Antibody Fv variants against a Leyella stercorea antitoxin protein

The target was the toxin-antitoxin system antitoxin component ribbon-helix-helix domain protein from Leyella stercorea.

Target sequence: MKSLEINELRAKIKSLAERNRLATTDEERAAVAAEMNTLYKENEQAFTEALEALIKTTADAVQELHGRNRIK

Starting Fv, with the heavy and light chains each numbered sequentially: VH: QVQLQESGPGLVKPSETLSLTCTVSGFSVREQGLHWVRQAPGKGLEWLGVIVEEPVIFYNTPFTSRLTISVDTSKNQFSLKLSSVTAADTAVYYCARSRNREDFHWGQGTLVTVSS VL: EIVLTQSPDFQSVTPKEKVTITCRASQSVSSYLHWYQQKPDQSPKLLIKHASTLESGIPSRFSGSGSGTDFTLTINSLEAEDAATYYCQQLSRVDFTFGQGTKLEIK

Modelled complex:
Amino acid sequence: MKSLEINELRAKIKSLAERNRLATTDEERAAVAAEMNTLYKENEQAFTEALEALIKTTADAVQELHGRNRIK
Amino acid sequence: QVQLQESGPGLVKPSETLSLTCTVSGFSVREQGLHWVRQAPGKGLEWLGVIVEEPVIFYNTPFTSRLTISVDTSKNQFSLKLSSVTAADTAVYYCARSRNREDFHWGQGTLVTVSS
Amino acid sequence: EIVLTQSPDFQSVTPKEKVTITCRASQSVSSYLHWYQQKPDQSPKLLIKHASTLESGIPSRFSGSGSGTDFTLTINSLEAEDAATYYCQQLSRVDFTFGQGTKLEIK
């Protein structure tokens, strides 16, 4: 009942990361950190799997960017 | 080849802040789970924390008030700061990286001694 | 938080004997468990990944088994160079925690 699907967790993690980048106060950043920790505590294994997928997606994007820069 | 190398002062005075840097080559720090682990003399391995990207940071519970892990993407480095140190914080400190739940690549380790 | 409890803490063993070390997790870690060997003044060396996969370059006398909460590292026909401390590590959660270690000495 309280478990989220991996894709939903990926979306929530990305949304929290974006809120943190747009935050202008330490209070806003602390709220994001608290929500991230709560999300993890409720879904530990699924969160870890979702994070693994996000890391892989970021690494693939960086590799493609480096390839384009070398060609140009 | 992925390599991680710890650097920083080998001696820190009690009550001061222990500061270490891990230099990574072969991958960008931006795409990694970046870990610190320590081992006190004659003791076991102790996981300290991980950063993936802000705000995805997790610390081992005893260290939440004293430990800061941060990333410098321009230098391809990540860092550890441990405040208010005592002799109990004397250890070999390892940085490490992971990309998934099967990968854990260690640095060489650096001894930090907390002593007057 | 997952606690890994190894057994035994210490064992003195005779060469050529079979040695079994256990790691018990407080919650299921599936098969996300590594085994390391550490000799004095060295960083940990990966032996077994993902519960049972032998790392490249590790002698075949080492094997791993188990899933969920109960895991075993086995050394068939112990060699003198196997005197070391052995650690399990779980990678199922973001906090990649370790067991307390098992020290093997040769008689």
């Amino acid at each position: 009942m309280k478990s989220l699907e991996i894709n939903e967790l990926r979306a929530k993690i990305k949304s929290l990361a974006e809120r943190n980048r747009l935050a202008t106060t330490d209070e806003e950043r602390a709220a994001v950190a608290a929500e991230m920790n709560t999300l993890y505590k409720e879904n530990e294994q699924a969160f870890t799997e979702a994070l693994e997928a996000l890391i892989k997606t970021t690494a693939d994007a960086v590799q493609e960017l480096h390839g384009r820069n070398r060609i140009k | 080849q992925v390599q991680l190398q710890e650097s920083g002062p080998g001696l820190v005075k009690p009550s001061e802040t222990l500061s270490l840097t891990c230099t990574v080559s072969g991958f960008s720090v931006r795409e990694q789970g970046l870990h610190w682990v320590r081992q006190a003399p004659g003791k076991g391995l102790e996981w300290l924390g991980v950063i993936v990207e802000e705000p995805v940071i997790f610390y081992n519970t005893p260290f939440t008030s004293r430990l800061t892990i941060s990333v410098d993407t321009s230098k391809n480095q990540f860092s550890l700061k441990l405040s208010s140190v005592t002799a109990a914080d004397t250890a070999v400190y390892y940085c490490a990286r992971s990309r998934n739940r099967e990968d854990f690549h260690w640095g060489q380790g650096t001894l930090v001694t907390v002593s007057s | 938080e997952i606690v890994l409890t190894q057994s035994p803490d210490f064992q003195s063993v005779t060469p050529k004997e079979k040695v079994t070390i256990t790691c018990r997790a407080s919650q299921s870690v599936s098969s996300y468990l590594h085994w390391y060997q550490q000799k004095p003044d060295q960083s940990p060396k990966l032996l077994i990944k993902h519960a049972s996969t032998l790392e490249s370059g590790i002698p075949s006398r080492f094997s791993g088994s188990g899933s969920g909460t109960d895991f075993t590292l086995t050394i068939n026909s112990l060699e003198a160079e196997d005197a070391a401390t052995y650690y399990c590590q779980q990678l199922s959660r973001v906090d990649f925690t370790f067991g307390q270690g098992t020290k093997l000495e040769i008689k």

All structures and binding effects described here were computed, and none was measured.

The first variant combined heavy Arg101 to Lys with light Ser92 to Trp, and it was predicted to fall far short of the starting design, which served as the initial reference. Heavy Arg101 had formed salt bridges with target Glu49 and Glu52, while light Ser92 only grazed target Gln45 and Thr48. The variant could not be placed reliably on the target. Lysine may have been a poor substitute for arginine's broad charged group, or tryptophan may have been too bulky, but the two effects could not be separated.

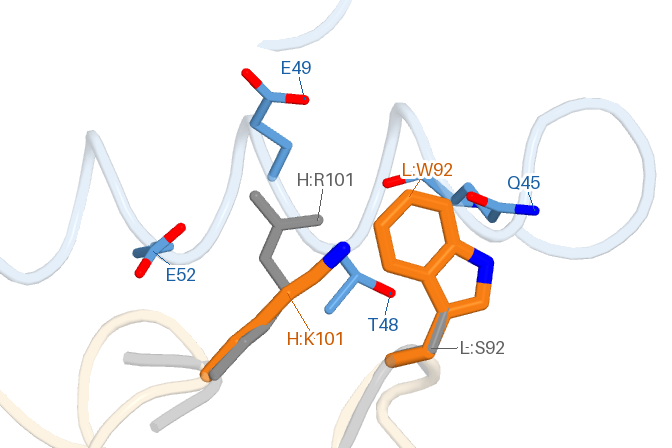
Heavy Arg101 to Lys and light Ser92 to Trp are laid onto the earlier pose, with old side chains in gray, new ones in orange and target Gln45, Thr48, Glu49 and Glu52 in blue. In every panel, a dashed line is a polar contact in that particular model; a bond that most other predictions lack is treated as absent in the text.

Light Val94 to Asn came out as a probable large impairment. The valine had rested against target Tyr40 and Thr48, with a backbone hydrogen bond to Thr48, and no dependable binding geometry emerged with asparagine. A polar amide was presumably costly to bury where a small hydrophobic side chain had fitted.

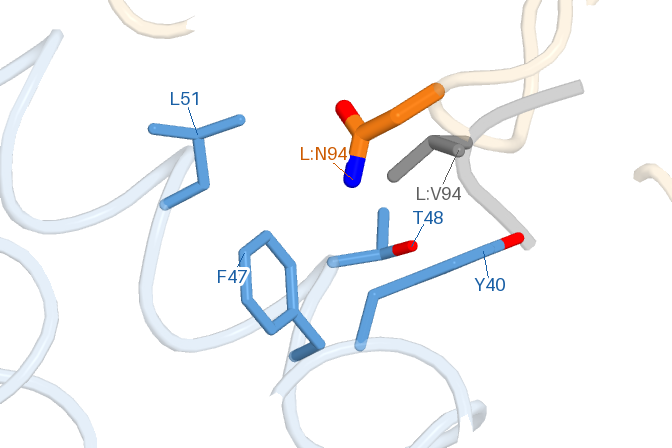
Light Val94 to Asn is shown with target Tyr40, Phe47, Thr48 and Leu51.

The light Ser92 to Asn variant was expected to lose a great deal of affinity. This CDR-L3 serine made only glancing contact with target Gln45 and Thr48, yet replacing it left the modelled complex uncertain. Such slight contacts did not explain so large an effect.

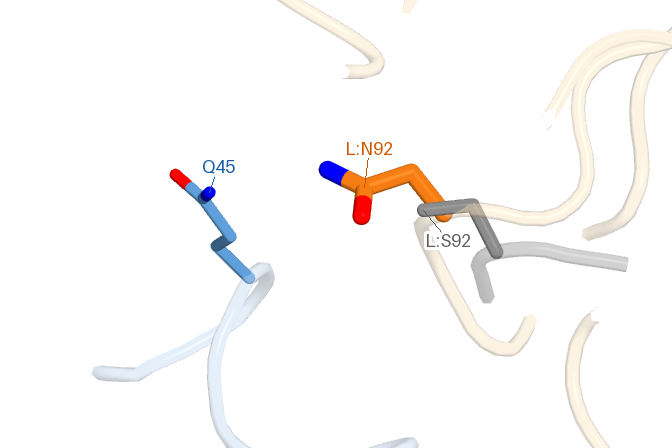
Light Ser92 to Asn is shown beside target Gln45.

Heavy Glu54 to Gly, compared with the reference, was predicted to enhance affinity greatly. The glutamate in CDR-H2 had brushed target Ala17 and Asn20, and glycine brushed only Ala17. The larger changes were next door: heavy Pro55 left target Ala17, Asn20 and Val32 for Arg21, heavy Glu53 reached target Thr58, and heavy Val56 reached target Ile13. Glycine's backbone freedom may have let the loop settle better against the target's helices. This variant became the reference.

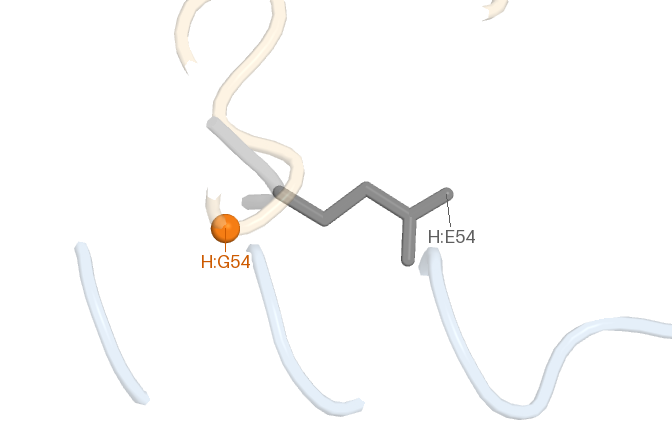
Heavy Glu54 to Gly is shown with the old binder laid onto the new pose and no target residue near enough to draw.

Relative to that reference, heavy Phe58 to Pro made the Fv a much poorer predicted binder. The ring had nestled among target Met36, Asn37, Tyr40 and Phe47, whereas proline sat against target Leu16, Ala17, Asn20 and Met36. The packing CDR-H2 had just gained with target Ile13, Arg21 and Thr58 disappeared. Removing an aromatic anchor while constraining the backbone probably displaced the loop.

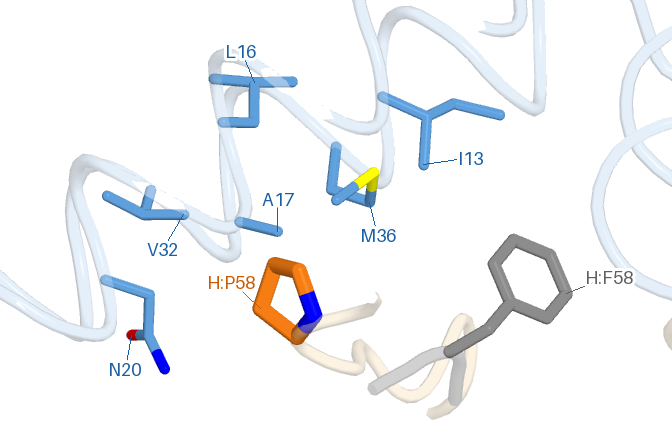
Heavy Phe58 to Pro is shown with the old binder laid onto the new pose, near target Ile13, Leu16, Ala17, Asn20, Val32 and Met36.

Heavy Asn100 to Asp and light Ser92 to Thr were evaluated together, and modelled binding was far weaker than the reference's. Heavy Asn100 had skimmed target Glu52, but aspartate made no lasting contact, and neighboring heavy Arg101 lost its packing against target Thr48. Light Thr92 kept only a faint touch on target Thr48. A new negative charge near target Glu52 was a plausible liability, though the threonine could also have contributed.

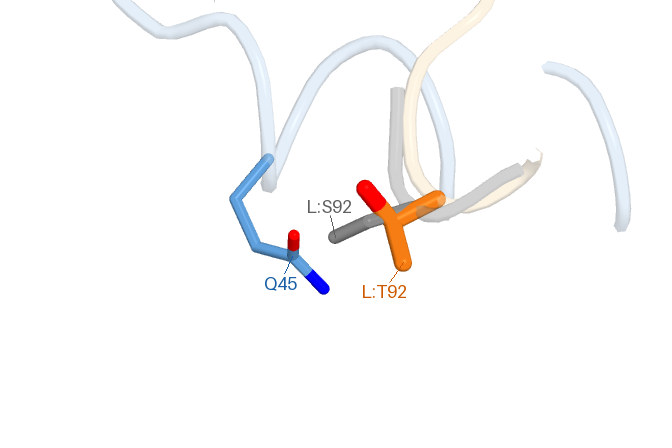
Light Ser92 to Thr is shown beside target Gln45.

When light Arg93 to Gln was assessed, the binder underperformed the reference by a wide predicted margin. Arginine had lain against target Glu44 and Gln45, forming a salt bridge with the first and a hydrogen bond with the second. Glutamine still touched target Glu44 and hydrogen bonded to target Tyr40, while heavy Glu31 lost contact with target Ala59. The neutral amide apparently could not make up for the lost charge pair.

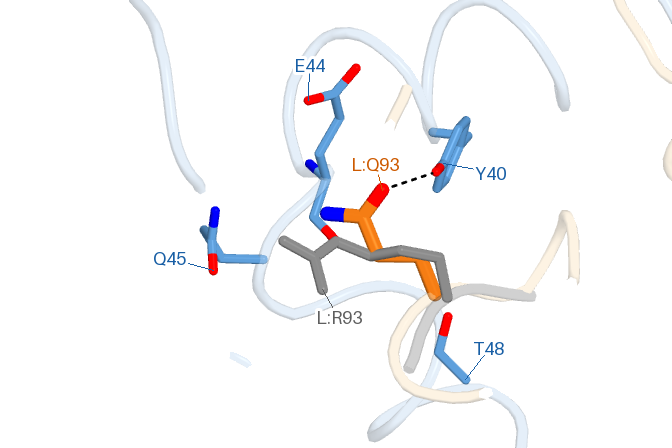
Light Arg93 to Gln is shown with target Tyr40, Glu44, Gln45 and Thr48.

Heavy Val56 to Pro was computed to be a probable major impairment. Valine had made hydrophobic contact with target Ile13 and Leu51, and the proline variant had no trustworthy placement. Proline is also nonpolar, so its restricted backbone and missing amide hydrogen were likely sources of trouble in this loop.

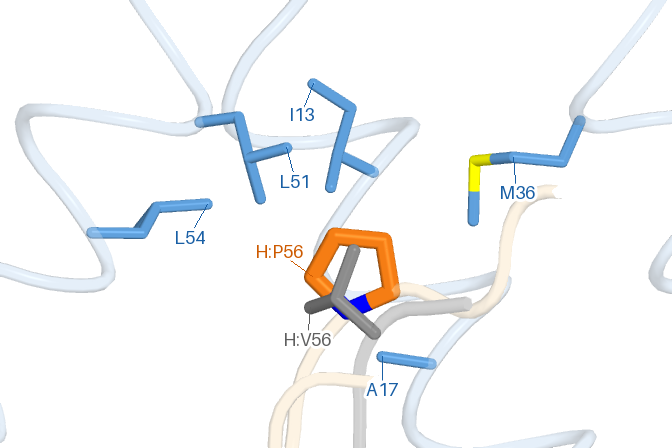
Heavy Val56 to Pro is shown with target Ile13, Ala17, Met36, Leu51 and Leu54.

The light Asp95 to Gly variant was expected to lose much of its affinity. Aspartate had both leaned on target Tyr40 and hydrogen bonded to it, and with glycine the Fv found no convincing position. Removing the side chain would have taken away that support and may also have loosened CDR-L3.

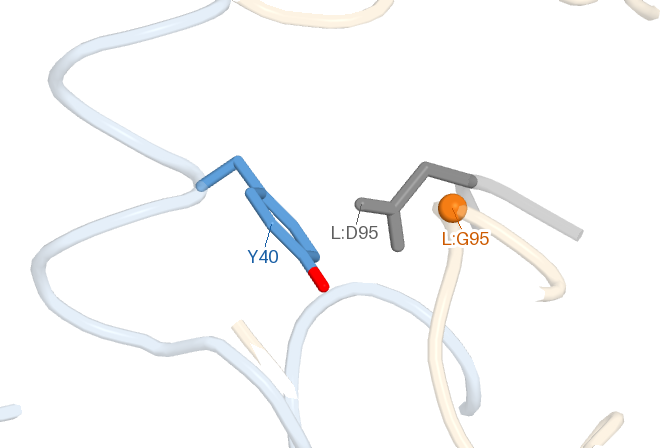
Light Asp95 to Gly is shown beside target Tyr40.

Light Asp95 to Val, compared with the reference, was predicted to reduce affinity, though less severely than glycine. Valine still lay against target Tyr40, but the hydrogen bond now involved the backbone. Elsewhere, heavy Val52 lost target Leu51, and heavy Ile57 lost target Val32 and Ala33. Bulk alone seemed to replace only part of what aspartate's polar group supplied.

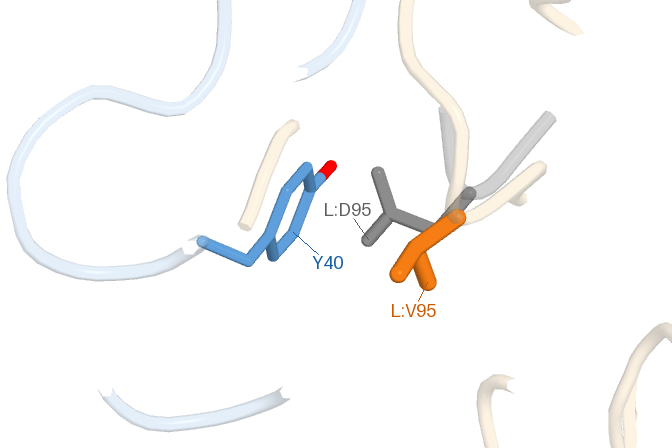
Light Asp95 to Val is shown beside target Tyr40.

Relative to the reference, heavy Arg99 to Lys with light Asp95 to Asn gave a far poorer predicted binder. Heavy Arg99 had only just reached target Ile55, while light Asp95 held its hydrogen bond to target Tyr40. Although both edits were conservative, the resulting complex was too uncertain to interpret. The loss fitted a preference for aspartate at light position 95, but the lysine's share was unknown.

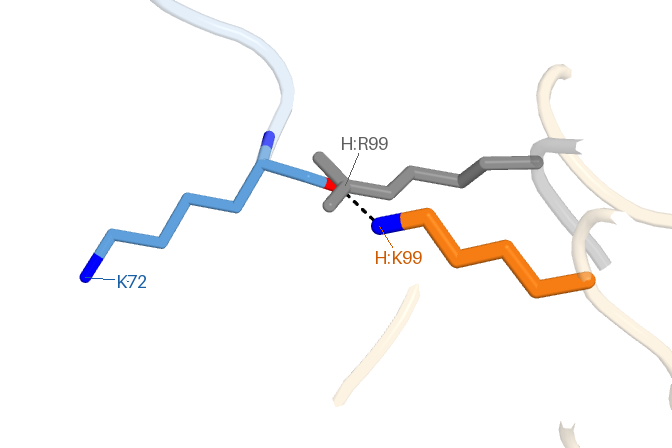
Heavy Arg99 to Lys is shown with target Lys72.

Heavy Arg101 to Thr was evaluated next, and it bound far more weakly than the reference in the prediction. In the reference, this CDR-H3 arginine lay along target Thr48 and Glu52 and formed a salt bridge with the latter. Threonine yielded no well-defined complex, plausibly because it offered neither the reach nor the positive charge suited to this acidic stretch of helix.

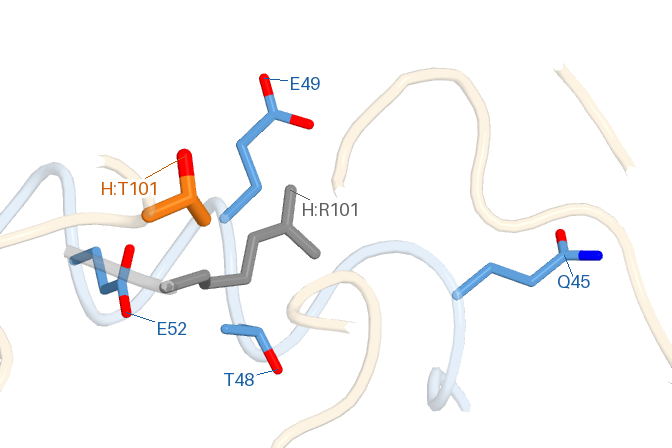
Heavy Arg101 to Thr is shown with target Gln45, Thr48, Glu49 and Glu52.

On assessment, light Arg93 to Glu was predicted to underperform the reference badly. The edit reversed the charge that had paired with target Glu44 and removed the side chain bonded to target Gln45. No reliable bound arrangement remained, and repulsion between the glutamates was a reasonable inference. Together with the glutamine variant, this pointed to a need for positive charge here.

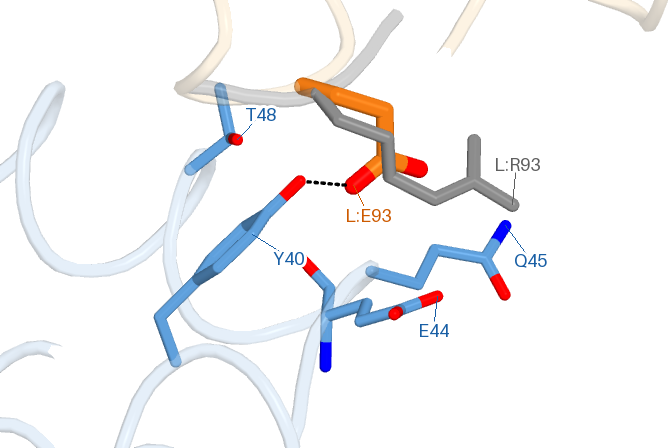
Light Arg93 to Glu is shown with target Tyr40, Glu44, Gln45 and Thr48.

Heavy Pro55 to Asn came out as a probable improvement in modelled binding. Proline had rested on target Arg21 alone. Asparagine kept that contact, added target Ala17 and made a backbone hydrogen bond to target Asn20, although heavy Val52 lost target Leu51. A less rigid, polar residue beside heavy Gly54 may have helped the loop follow this partly polar surface. The edit was carried forward into the new reference.

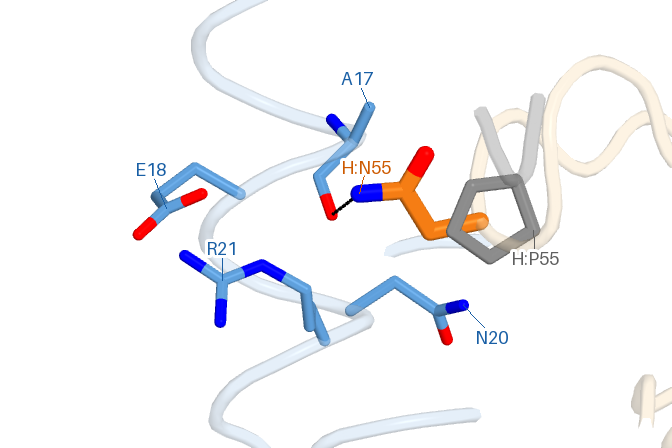
Heavy Pro55 to Asn is shown with target Ala17, Glu18, Asn20 and Arg21.

The variant pairing heavy Gln32 to Tyr with light Ser92 to Asn was expected to gain affinity. Both positions stayed peripheral, with heavy Tyr32 grazing target Ile55 and light Asn92 grazing target Gln45 and Thr48, as their predecessors had. Around them, heavy Arg30 gained contact with target Val62, heavy Arg99 settled onto target Ile55, and heavy Asn100 made a backbone hydrogen bond to target Glu52. Heavy Arg101 gave up its packing with target Thr48 and its salt bridge with target Glu52, and light Glu1 lost a backbone hydrogen bond to target Glu44.

The benefit therefore looked indirect, perhaps a reseating of the heavy loops. Light Ser92 to Asn had fared very poorly alone, but that was in the starting design, so neither edit could be given the credit here. Both entered the reference.

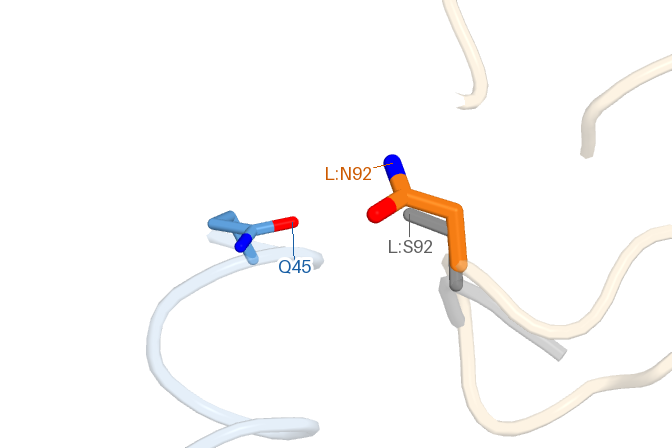
Light Ser92 to Asn is shown beside target Gln45.

Heavy Glu53 to Asn with heavy Tyr59 to Ile, compared with this reference, was predicted to reduce affinity. Heavy position 53 traded a hydrogen bond to target Thr58 for bonds to the backbone of target Leu54 and Lys56, plus contact with Ile55. Heavy Ile59 kept the backbone hydrogen bond to target Asn37 but lost the tyrosine's contact with target Ala33. Heavy Thr61 gained a hydrogen bond to target Lys41, and heavy Arg101 recovered its salt bridge with target Glu52, but CDR-H1 lost its packing against target Ala59 and Val62. The lost packing may have outweighed the new polar contacts, with neither edit's role isolated.

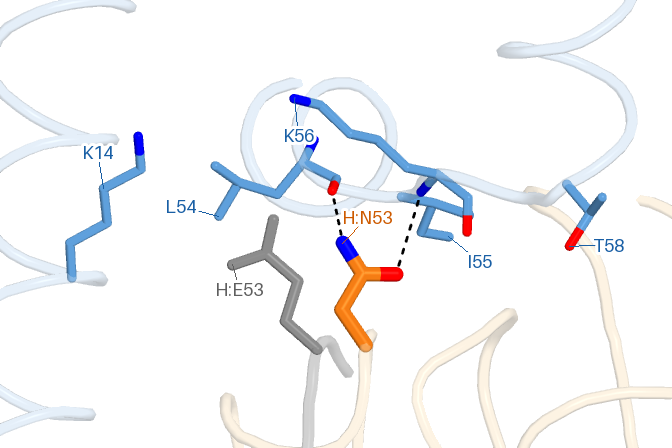
Heavy Glu53 to Asn is shown with target Lys14, Leu54, Ile55, Lys56 and Thr58.

Relative to the reference, heavy Phe58 to Tyr with heavy Asn100 to His made a poorer predicted binder. Tyrosine met the same target residues as before, Met36, Asn37, Tyr40 and Phe47, and histidine kept the backbone hydrogen bond to target Glu52. Only the packing of light Val94 against target Thr48 was lost, so the contacts explained little. The added hydroxyl may have suited a largely hydrophobic site poorly, but the histidine could equally have been responsible.

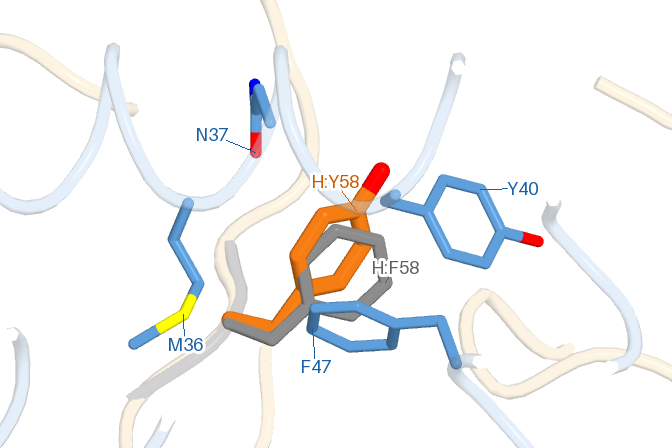
Heavy Phe58 to Tyr is shown with target Met36, Asn37, Tyr40 and Phe47.

Heavy Glu53 to Gly was evaluated, and its computed binding was about as strong as the reference's. The hydrogen bond to target Thr58 vanished and glycine made no stable contact, but heavy Val52 and Val56 both picked up target Leu54. The added hydrophobic packing may have offset the lost bond. The edit was not kept.

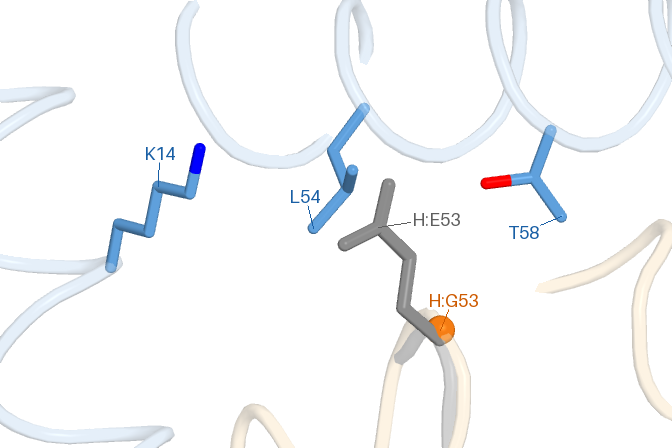
Heavy Glu53 to Gly is shown with target Lys14, Leu54 and Thr58.

The best design overall carried heavy Gln32 to Tyr, heavy Glu54 to Gly, heavy Pro55 to Asn and light Ser92 to Asn. It was predicted to bind far better than the starting design, and its interface was modelled with confidence.

Best design: VH: QVQLQESGPGLVKPSETLSLTCTVSGFSVREYGLHWVRQAPGKGLEWLGVIVEGNVIFYNTPFTSRLTISVDTSKNQFSLKLSSVTAADTAVYYCARSRNREDFHWGQGTLVTVSS VL: EIVLTQSPDFQSVTPKEKVTITCRASQSVSSYLHWYQQKPDQSPKLLIKHASTLESGIPSRFSGSGSGTDFTLTINSLEAEDAATYYCQQLNRVDFTFGQGTKLEIK

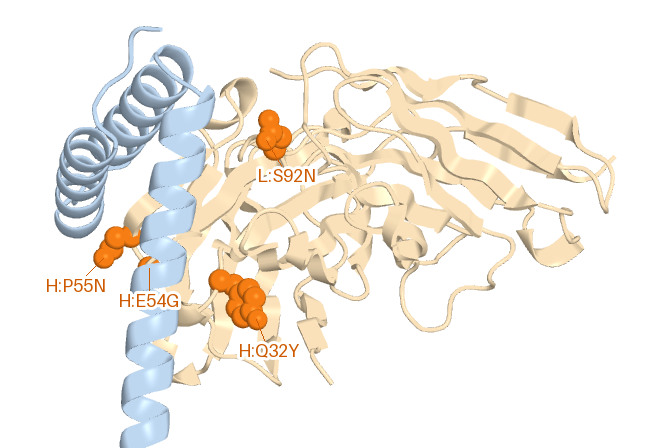
The whole final complex is shown with the target in pale blue, the binder in pale orange and the side chains that differ from the start as orange spheres.

For this target, the predictions favored a hydrophobic center with positive charges beside it. The center called for an aromatic ring at heavy Phe58, against target Met36, Tyr40 and Phe47, and a small nonpolar side chain at light Val94, against target Tyr40, Phe47, Thr48 and Leu51. Light Asp95 was the preferred hydrogen bond partner for target Tyr40. The acidic face favored arginine at light position 93 for target Glu44 and at heavy position 101, which in the best design paired with target Glu49 and lay against Glu52.

In CDR-H2, the predictions favored a pliable turn of heavy Gly54 and Asn55, followed by nonpolar heavy Val56 against target Ile13 and Ala17, while heavy position 53 accepted either glutamate or glycine. Heavy Tyr32 and light Asn92 were supported only as a pair. The predictions argued against proline at heavy positions 55, 56 and 58, a polar amide at light position 94, replacing light Asp95, and removing the positive charge from either light Arg93 or heavy Arg101.